Mutating an antibody Fv against PA4608

The target is the cyclic diguanosine monophosphate-binding protein PA4608 of Pseudomonas aeruginosa: MSDQHDERRRFHRIAFDADSEILQGERRWEVLLHDVSLHGILVGQPQDWNGDPQRPFEARLYLGLDVLIRMEISLAWARDGLLGFECQHIDLDSISHLRRLVELNLGDEELLERELALLVSAHDD

The starting Fv, with VH and VL each numbered sequentially, is: VH: EVQLVESGGGLVQPGGSLRLSCAASGFTFSSSGMNWVRQAPGKGLEWVSWIDRDGDSTYYADSVKGRFTISRDNAKNSLSLQMNSLRDEDTAVYYCARERFTITRWGLDVWGQGTTVTVSS VL: DIQMTQSPSSVSASVGDRVTITCRASQGIGKNVAWYQQKPGKAPKFLIYADGSFQSGVPSRFSGSGSGTDFTLTISSLQPEDFATYYCLQGFDDPVTFGGGTKVEIK

All structures and binding outcomes here are computational estimates, and none has been measured.

The first mutant is VL Gly28→Tyr/Asn32→Met/Phe92→Val/Asp94→Trp. In order, the original residues hydrogen-bond to target Gln54, hydrogen-bond to Ala76, lie against Pro53, Leu75 and Ala76, and form a salt bridge with Arg79. The predicted verdict is greatly reduced binding. No reliable pose emerges, perhaps because so many contacts change together, and the starting design remains the reference for comparison.

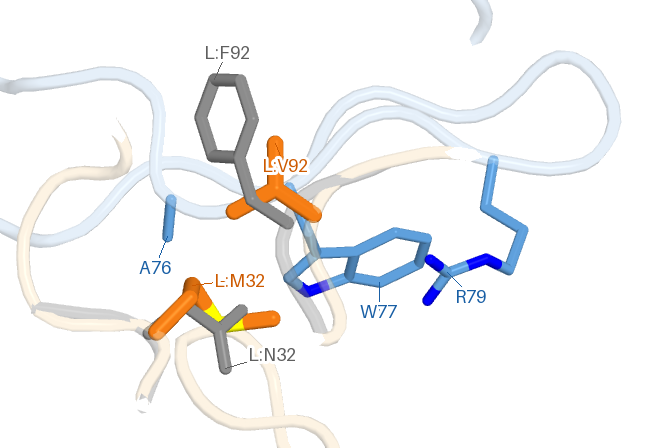
VL Phe92→Val/Asn32→Met, with old side chains gray, new ones orange, and target Ala76, Trp77 and Arg79 blue. Only one of the repeated predictions is pictured each time, with dashes for its possible hydrogen bonds; the discussion ignores those that don't recur across predictions.

Next comes VH Phe101→Met/Ile103→His with VL Asn32→Trp/Asp94→Gln. VH Phe101 rests on target Trp77 and Leu82, while VH Ile103 nestles among target residues 35–37 and 40–42. Predicted outcome: a large loss of affinity. The pose is uncertain, though polar histidine may fit poorly where isoleucine sat.

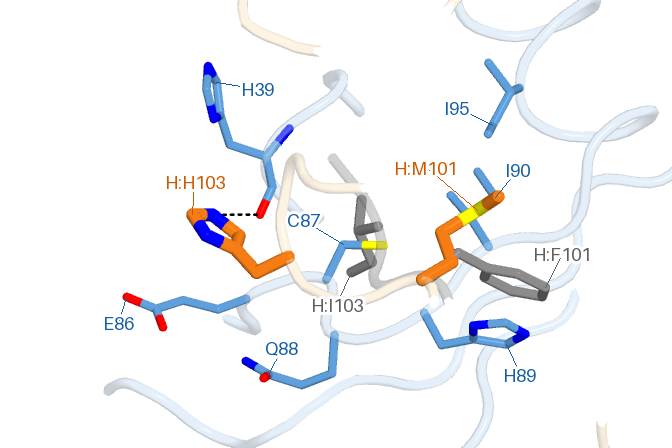
VH Ile103→His/Phe101→Met, with target His39, Glu86 and Gln88.

VL Asp93→Lys reverses a CDR-L3 charge that only grazes target Ala78. Modelled binding is on par with the reference, which stays. Lysine merely brushes target Ala78 and Arg79, suggesting that charge matters little here.

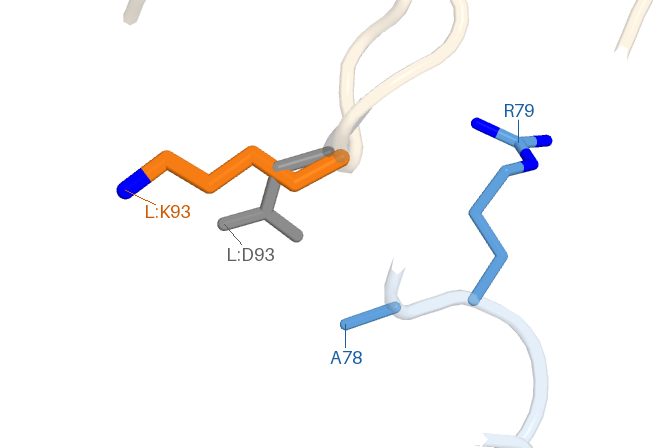
VL Asp93→Lys, with target Ala78 and Arg79.

VH Phe101→Pro replaces the CDR-H3 ring lying on target Trp77 and Leu82. The computed verdict is sharply reduced binding, without a dependable pose. Proline removes the aromatic surface and constrains the backbone, and either could be responsible.

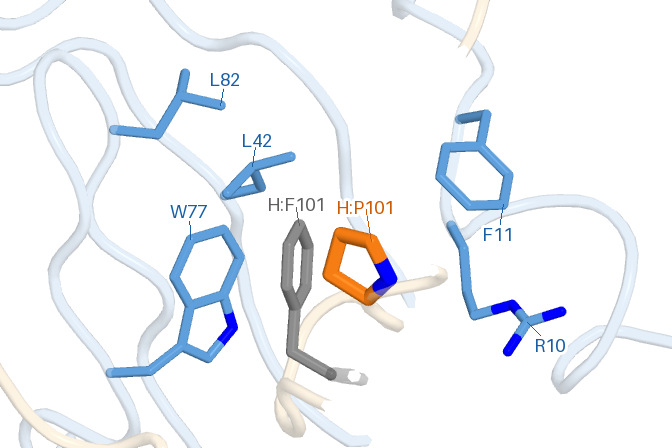
VH Phe101→Pro, with target Leu42, Trp77 and Leu82.

In VH Arg53→Lys/Thr104→Gly/Arg105→Tyr with VL Asp93→Thr, only VH Thr104 starts with a substantial contact, against target Glu86. The prediction is a probable loss of affinity. The pose shifts, and although VL Thr93 hydrogen-bonds to the target's Ala78 backbone, glycine scarcely reaches Glu86 and VL Lys31 loses its salt bridge there. Looser contact around Glu86 may be the cost.

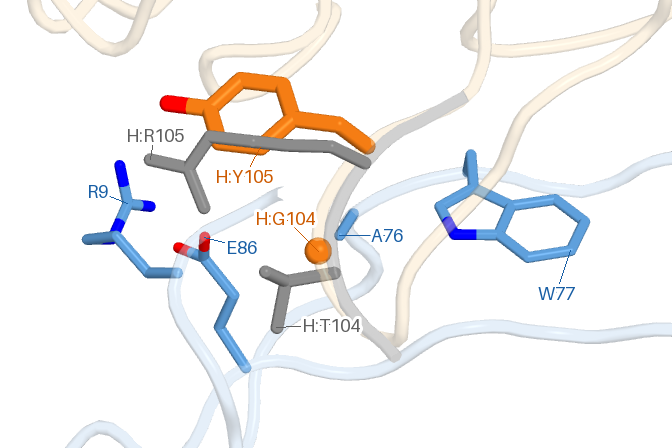
VH Thr104→Gly/Arg105→Tyr, with target Arg9, Trp77 and Glu86.

VH Phe101→Tyr adds a hydroxyl to the ring on target Trp77 and Leu82. Modelled binding shows a gain, and this mutant becomes the reference. Tyrosine keeps both contacts and also reaches target Leu42, so it probably covers this hydrophobic patch more fully.

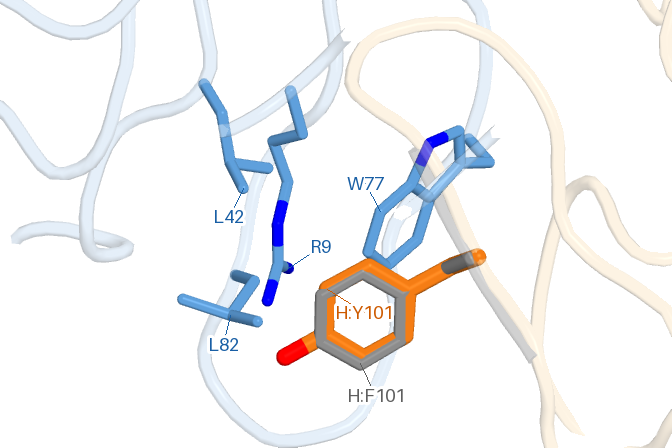
VH Phe101→Tyr, with target Leu42, Trp77 and Leu82.

VH Thr104→Met/Arg105→Leu/Asp109→Tyr with VL Asn32→Trp alters, chiefly, the contact with target Glu86 and the asparagine's hydrogen bond to the target's Ala76 backbone. The predicted verdict is much weaker binding, with no trustworthy pose. Tryptophan may be too bulky at VL 32, but its effect is not isolated.

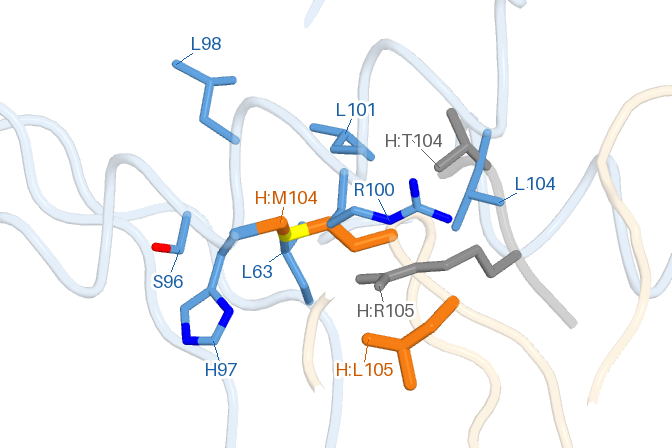
VH Thr104→Met/Arg105→Leu, with target His97, Arg100 and Leu101.

VH Arg53→Lys/Tyr101→Val/Arg105→Tyr with VL Asp93→Thr changes three peripheral residues and the ring covering target Leu42, Trp77 and Leu82. Predicted outcome: loss of affinity. Valine retains only Trp77, so it is probably too short to span the patch.

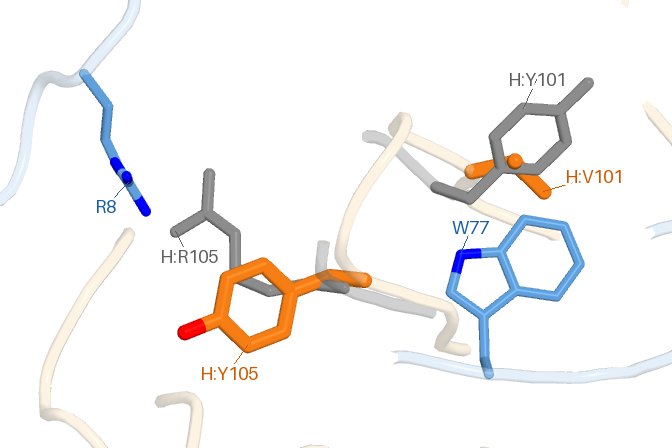
VH Tyr101→Val/Arg105→Tyr, with target Arg8 and Trp77.

VH Tyr101→Val now joins VL Lys31→Asn/Gly91→Pro/Phe92→Asp. The lysine pairs with target Glu86, while the glycine and phenylalanine make backbone hydrogen bonds to target Arg79 and Ala78. Computed binding falls far below the reference. No pose is convincing, plausibly because two aromatic contacts vanish while proline constrains CDR-L3.

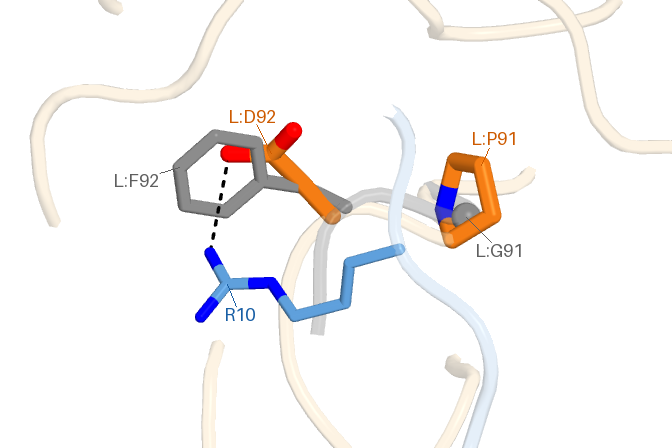
VL Phe92→Asp/Gly91→Pro, with target Arg10.

VH Arg105→Tyr with VL Phe92→Asp/Asp94→Asn changes a glancing contact with target Trp77, the ring against Pro53, Leu75 and Ala76, and the salt bridge to Arg79. The verdict is a steep fall in predicted binding. The pose is unresolved, but a carboxylate likely suits the phenylalanine's nonpolar site badly.

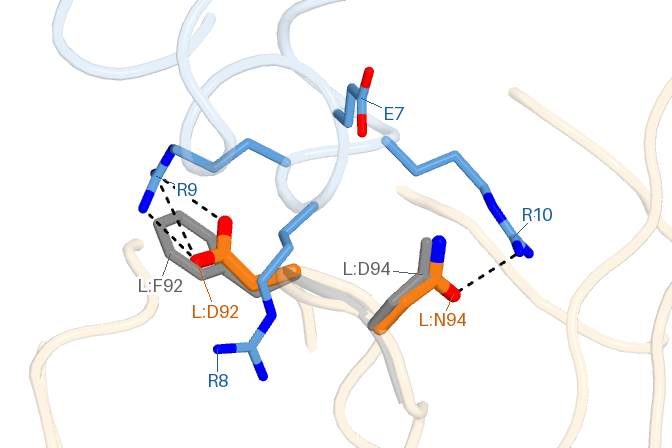
VL Phe92→Asp/Asp94→Asn, with target Glu7, Arg8, Arg9 and Arg10.

In VH Arg53→Lys/Thr104→Leu with VL Gly30→Ser, the threonine lies against target Glu86 and the other two lack steady contacts. Predicted outcome: a slight gain of affinity, and all three mutations enter the reference. Leucine stays against Glu86, serine lightly meets target Leu75, Ala76 and Glu86, and lysine finds no lasting partner. A snugger fit around Glu86 may help, though no single mutation can be credited.

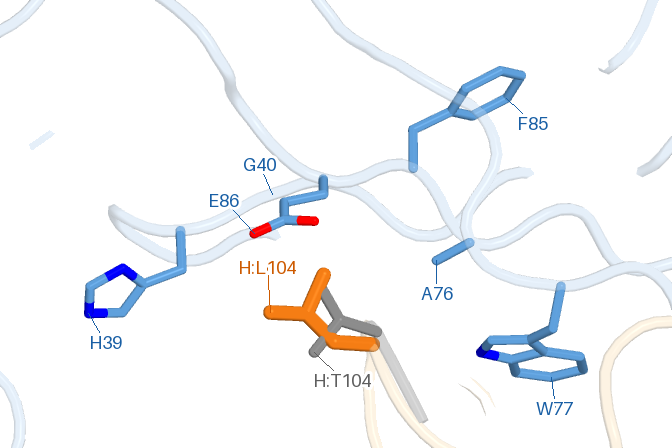
VH Thr104→Leu, with target His39, Trp77 and Glu86.

VH Ser57→Asp/Arg105→His with VL Phe54→Arg changes two residues that skim target Asp80 and Trp77 and a third with no stable contact. Modelled binding roughly matches the reference, which is retained. Histidine still skims Trp77 and the others make no steady contact, consistent with a tolerant rim.

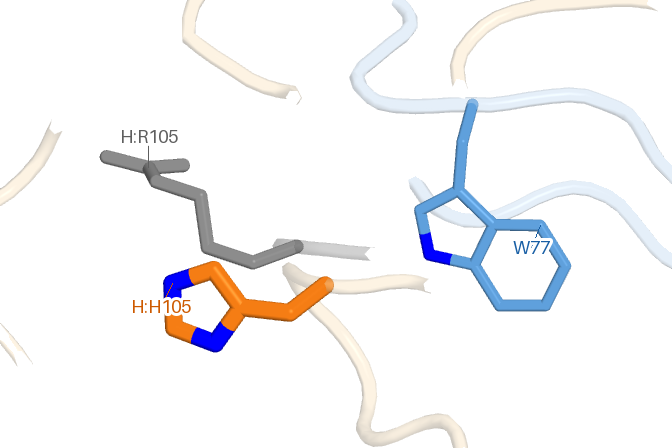
VH Arg105→His, with target Trp77.

VL Gly28→Asn adds a side chain where the CDR-L1 backbone hydrogen-bonds to target Gln54. The computed verdict is essentially unchanged binding, and the mutation is not kept. The bond survives, presumably because it needs no particular side chain.

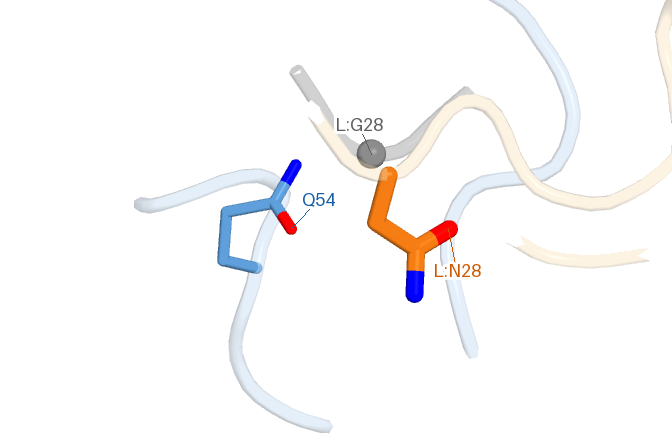
VL Gly28→Asn, with target Gln54.

VH Asp52→Asn/Arg105→Ile/Trp106→Asp replaces an acid near target Asp80, an arginine grazing Trp77, and a ring against Trp77 and Arg79. Affinity is predicted to stay about level, so the reference stands. Asparagine removes the like-charge pairing, and VH Asp106 keeps both partners while forming a salt bridge with Arg79. Lost VL contacts with target Pro53 and Gln54 may offset these benefits.

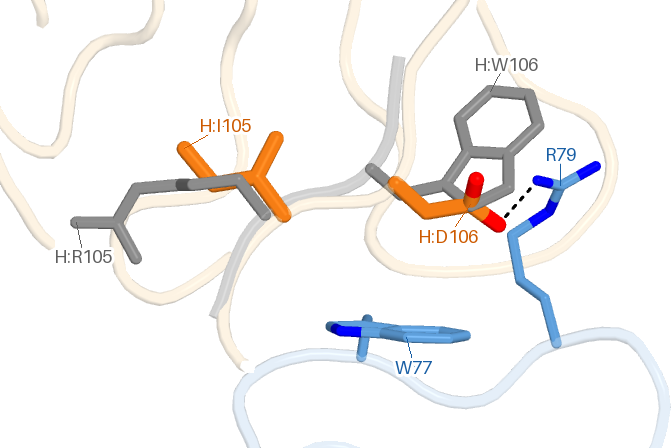
VH Trp106→Asp/Arg105→Ile, with target Trp77 and Arg79.

VH Thr102→Ile/Trp106→Glu with VL Gln27→His changes that same ring, a threonine whose backbone bonds to target Trp77, and a glutamine brushing Gln54. Modelled binding drops far below the reference, leaving no reliable pose to explain why. Since the previous mutant tolerates an acid at VH 106, charge alone is an unlikely cause.

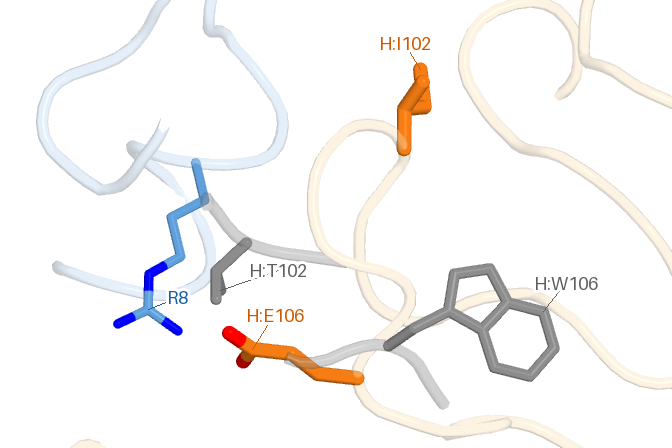
VH Trp106→Glu/Thr102→Ile, with target Arg8.

VH Trp50→Glu/Tyr101→Thr/Arg105→Asp replaces the CDR-H2 ring on target Arg79 and Asp80, the tyrosine on the hydrophobic patch, and the peripheral arginine. The predicted verdict is greatly reduced binding. Glutamate pairs with Arg79 but sits near negatively charged Asp80, while threonine holds only target Trp77. A new salt bridge apparently cannot repay the lost packing.

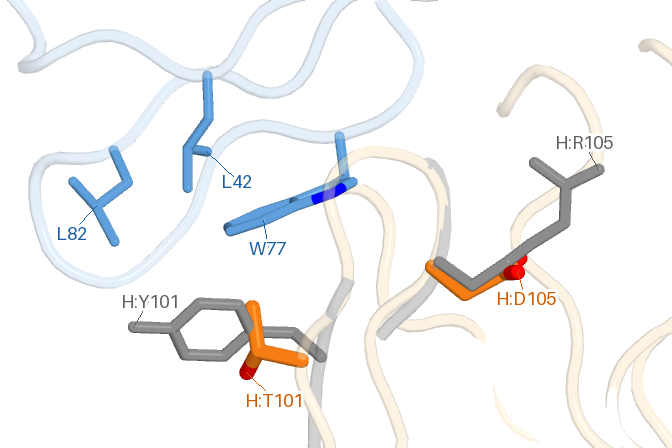
VH Tyr101→Thr/Arg105→Asp, with target Leu42, Trp77 and Leu82.

In VH Ser32→Tyr/Arg105→His with VL Gln55→Gly/Asp93→Thr, the arginine and aspartate graze target Trp77 and Ala78, and the others have no steady partner. Predicted outcome: gain of affinity, and all four mutations join the reference. VH Tyr32, in CDR-H1, hydrogen-bonds to the target's Ser2 backbone and lies against Gln4. The other three add no contacts, so this hold on the target's N-terminus is the likeliest reason, though it is not tested alone.

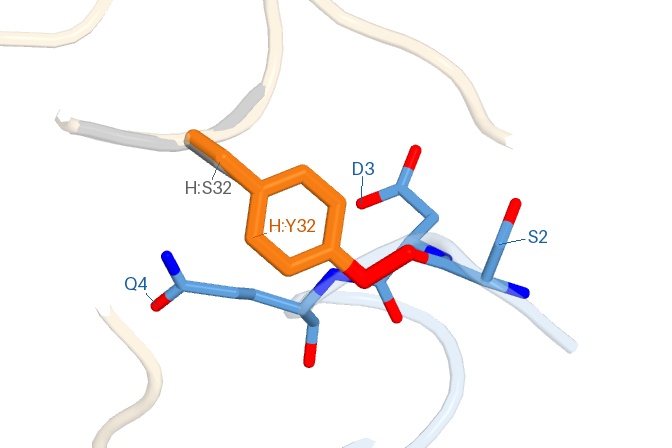
VH Ser32→Tyr, with target Ser2, Asp3 and Gln4.

VH Tyr101→Thr, on its own, replaces a ring that now touches target Gln4, Leu42, Trp77 and Leu82. Computed binding shows a large loss relative to the reference. Only the Trp77 contact remains, which supports the need for a broad side chain here.

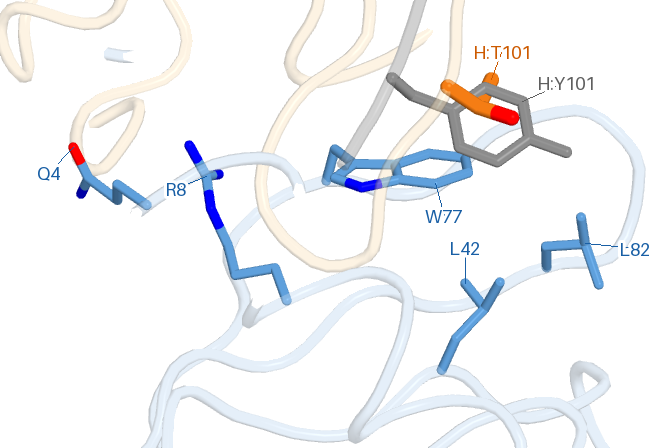
VH Tyr101→Thr, with target Gln4, Leu42, Trp77 and Leu82.

VH Tyr101→Pro with VL Ser30→Gly/Phe54→Arg changes that ring, the serine near target Glu86, and a residue without steady contact. The predicted verdict is far weaker binding. Proline touches only target Trp77, and VL Lys31 and Asn32 lose their bonds to the target. The missing ring is again the likely main cause.

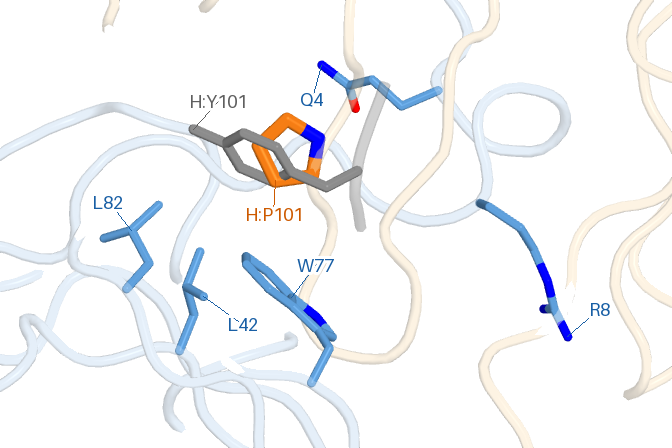
VH Tyr101→Pro, with target Gln4, Leu42, Trp77 and Leu82.

The best design carries VH Ser32→Tyr/Arg53→Lys/Phe101→Tyr/Thr104→Leu/Arg105→His and VL Gly30→Ser/Gln55→Gly/Asp93→Thr. It is predicted to bind far better than the start, with moderate confidence in the modelled interface.

Its sequence is: VH: EVQLVESGGGLVQPGGSLRLSCAASGFTFSSYGMNWVRQAPGKGLEWVSWIDKDGDSTYYADSVKGRFTISRDNAKNSLSLQMNSLRDEDTAVYYCARERYTILHWGLDVWGQGTTVTVSS VL: DIQMTQSPSSVSASVGDRVTITCRASQGISKNVAWYQQKPGKAPKFLIYADGSFGSGVPSRFSGSGSGTDFTLTISSLQPEDFATYYCLQGFTDPVTFGGGTKVEIK

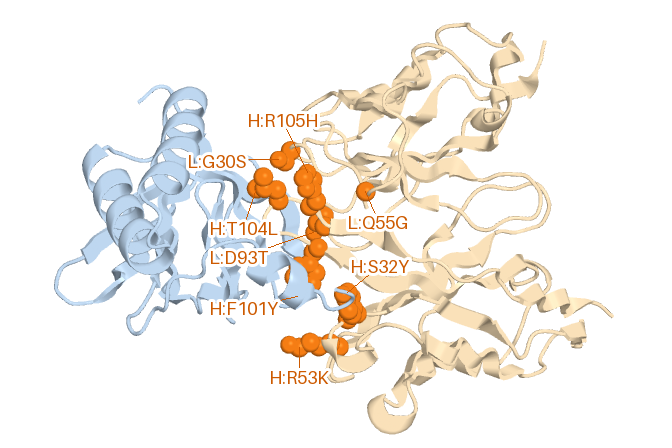
The final complex, with the target pale blue, the binder pale orange, and side chains that differ from the start as orange spheres.

Against this target, the predictions most clearly favor an aromatic residue at VH 101, with tyrosine ahead of phenylalanine, covering target Leu42, Trp77 and Leu82. Beside it, VH Thr102 and Ile103 make backbone hydrogen bonds to Trp77, and the isoleucine supplies aliphatic packing. Tyrosine at VH 32, reaching the target's N-terminus, and leucine at VH 104, against target Glu86, also appear favorable, although each arrives with other mutations.

In VL, the favored designs keep a nonpolar ring at 92, an asparagine at 32 bonding to the target's Ala76 backbone, an acid at 94 for target Arg79, and a lysine at 31 near target Glu86, all on evidence from combined mutations. VH 105 and VL 93 accept varied side chains. The predictions argue against small residues or proline at VH 101, and against replacing several established contacts at once.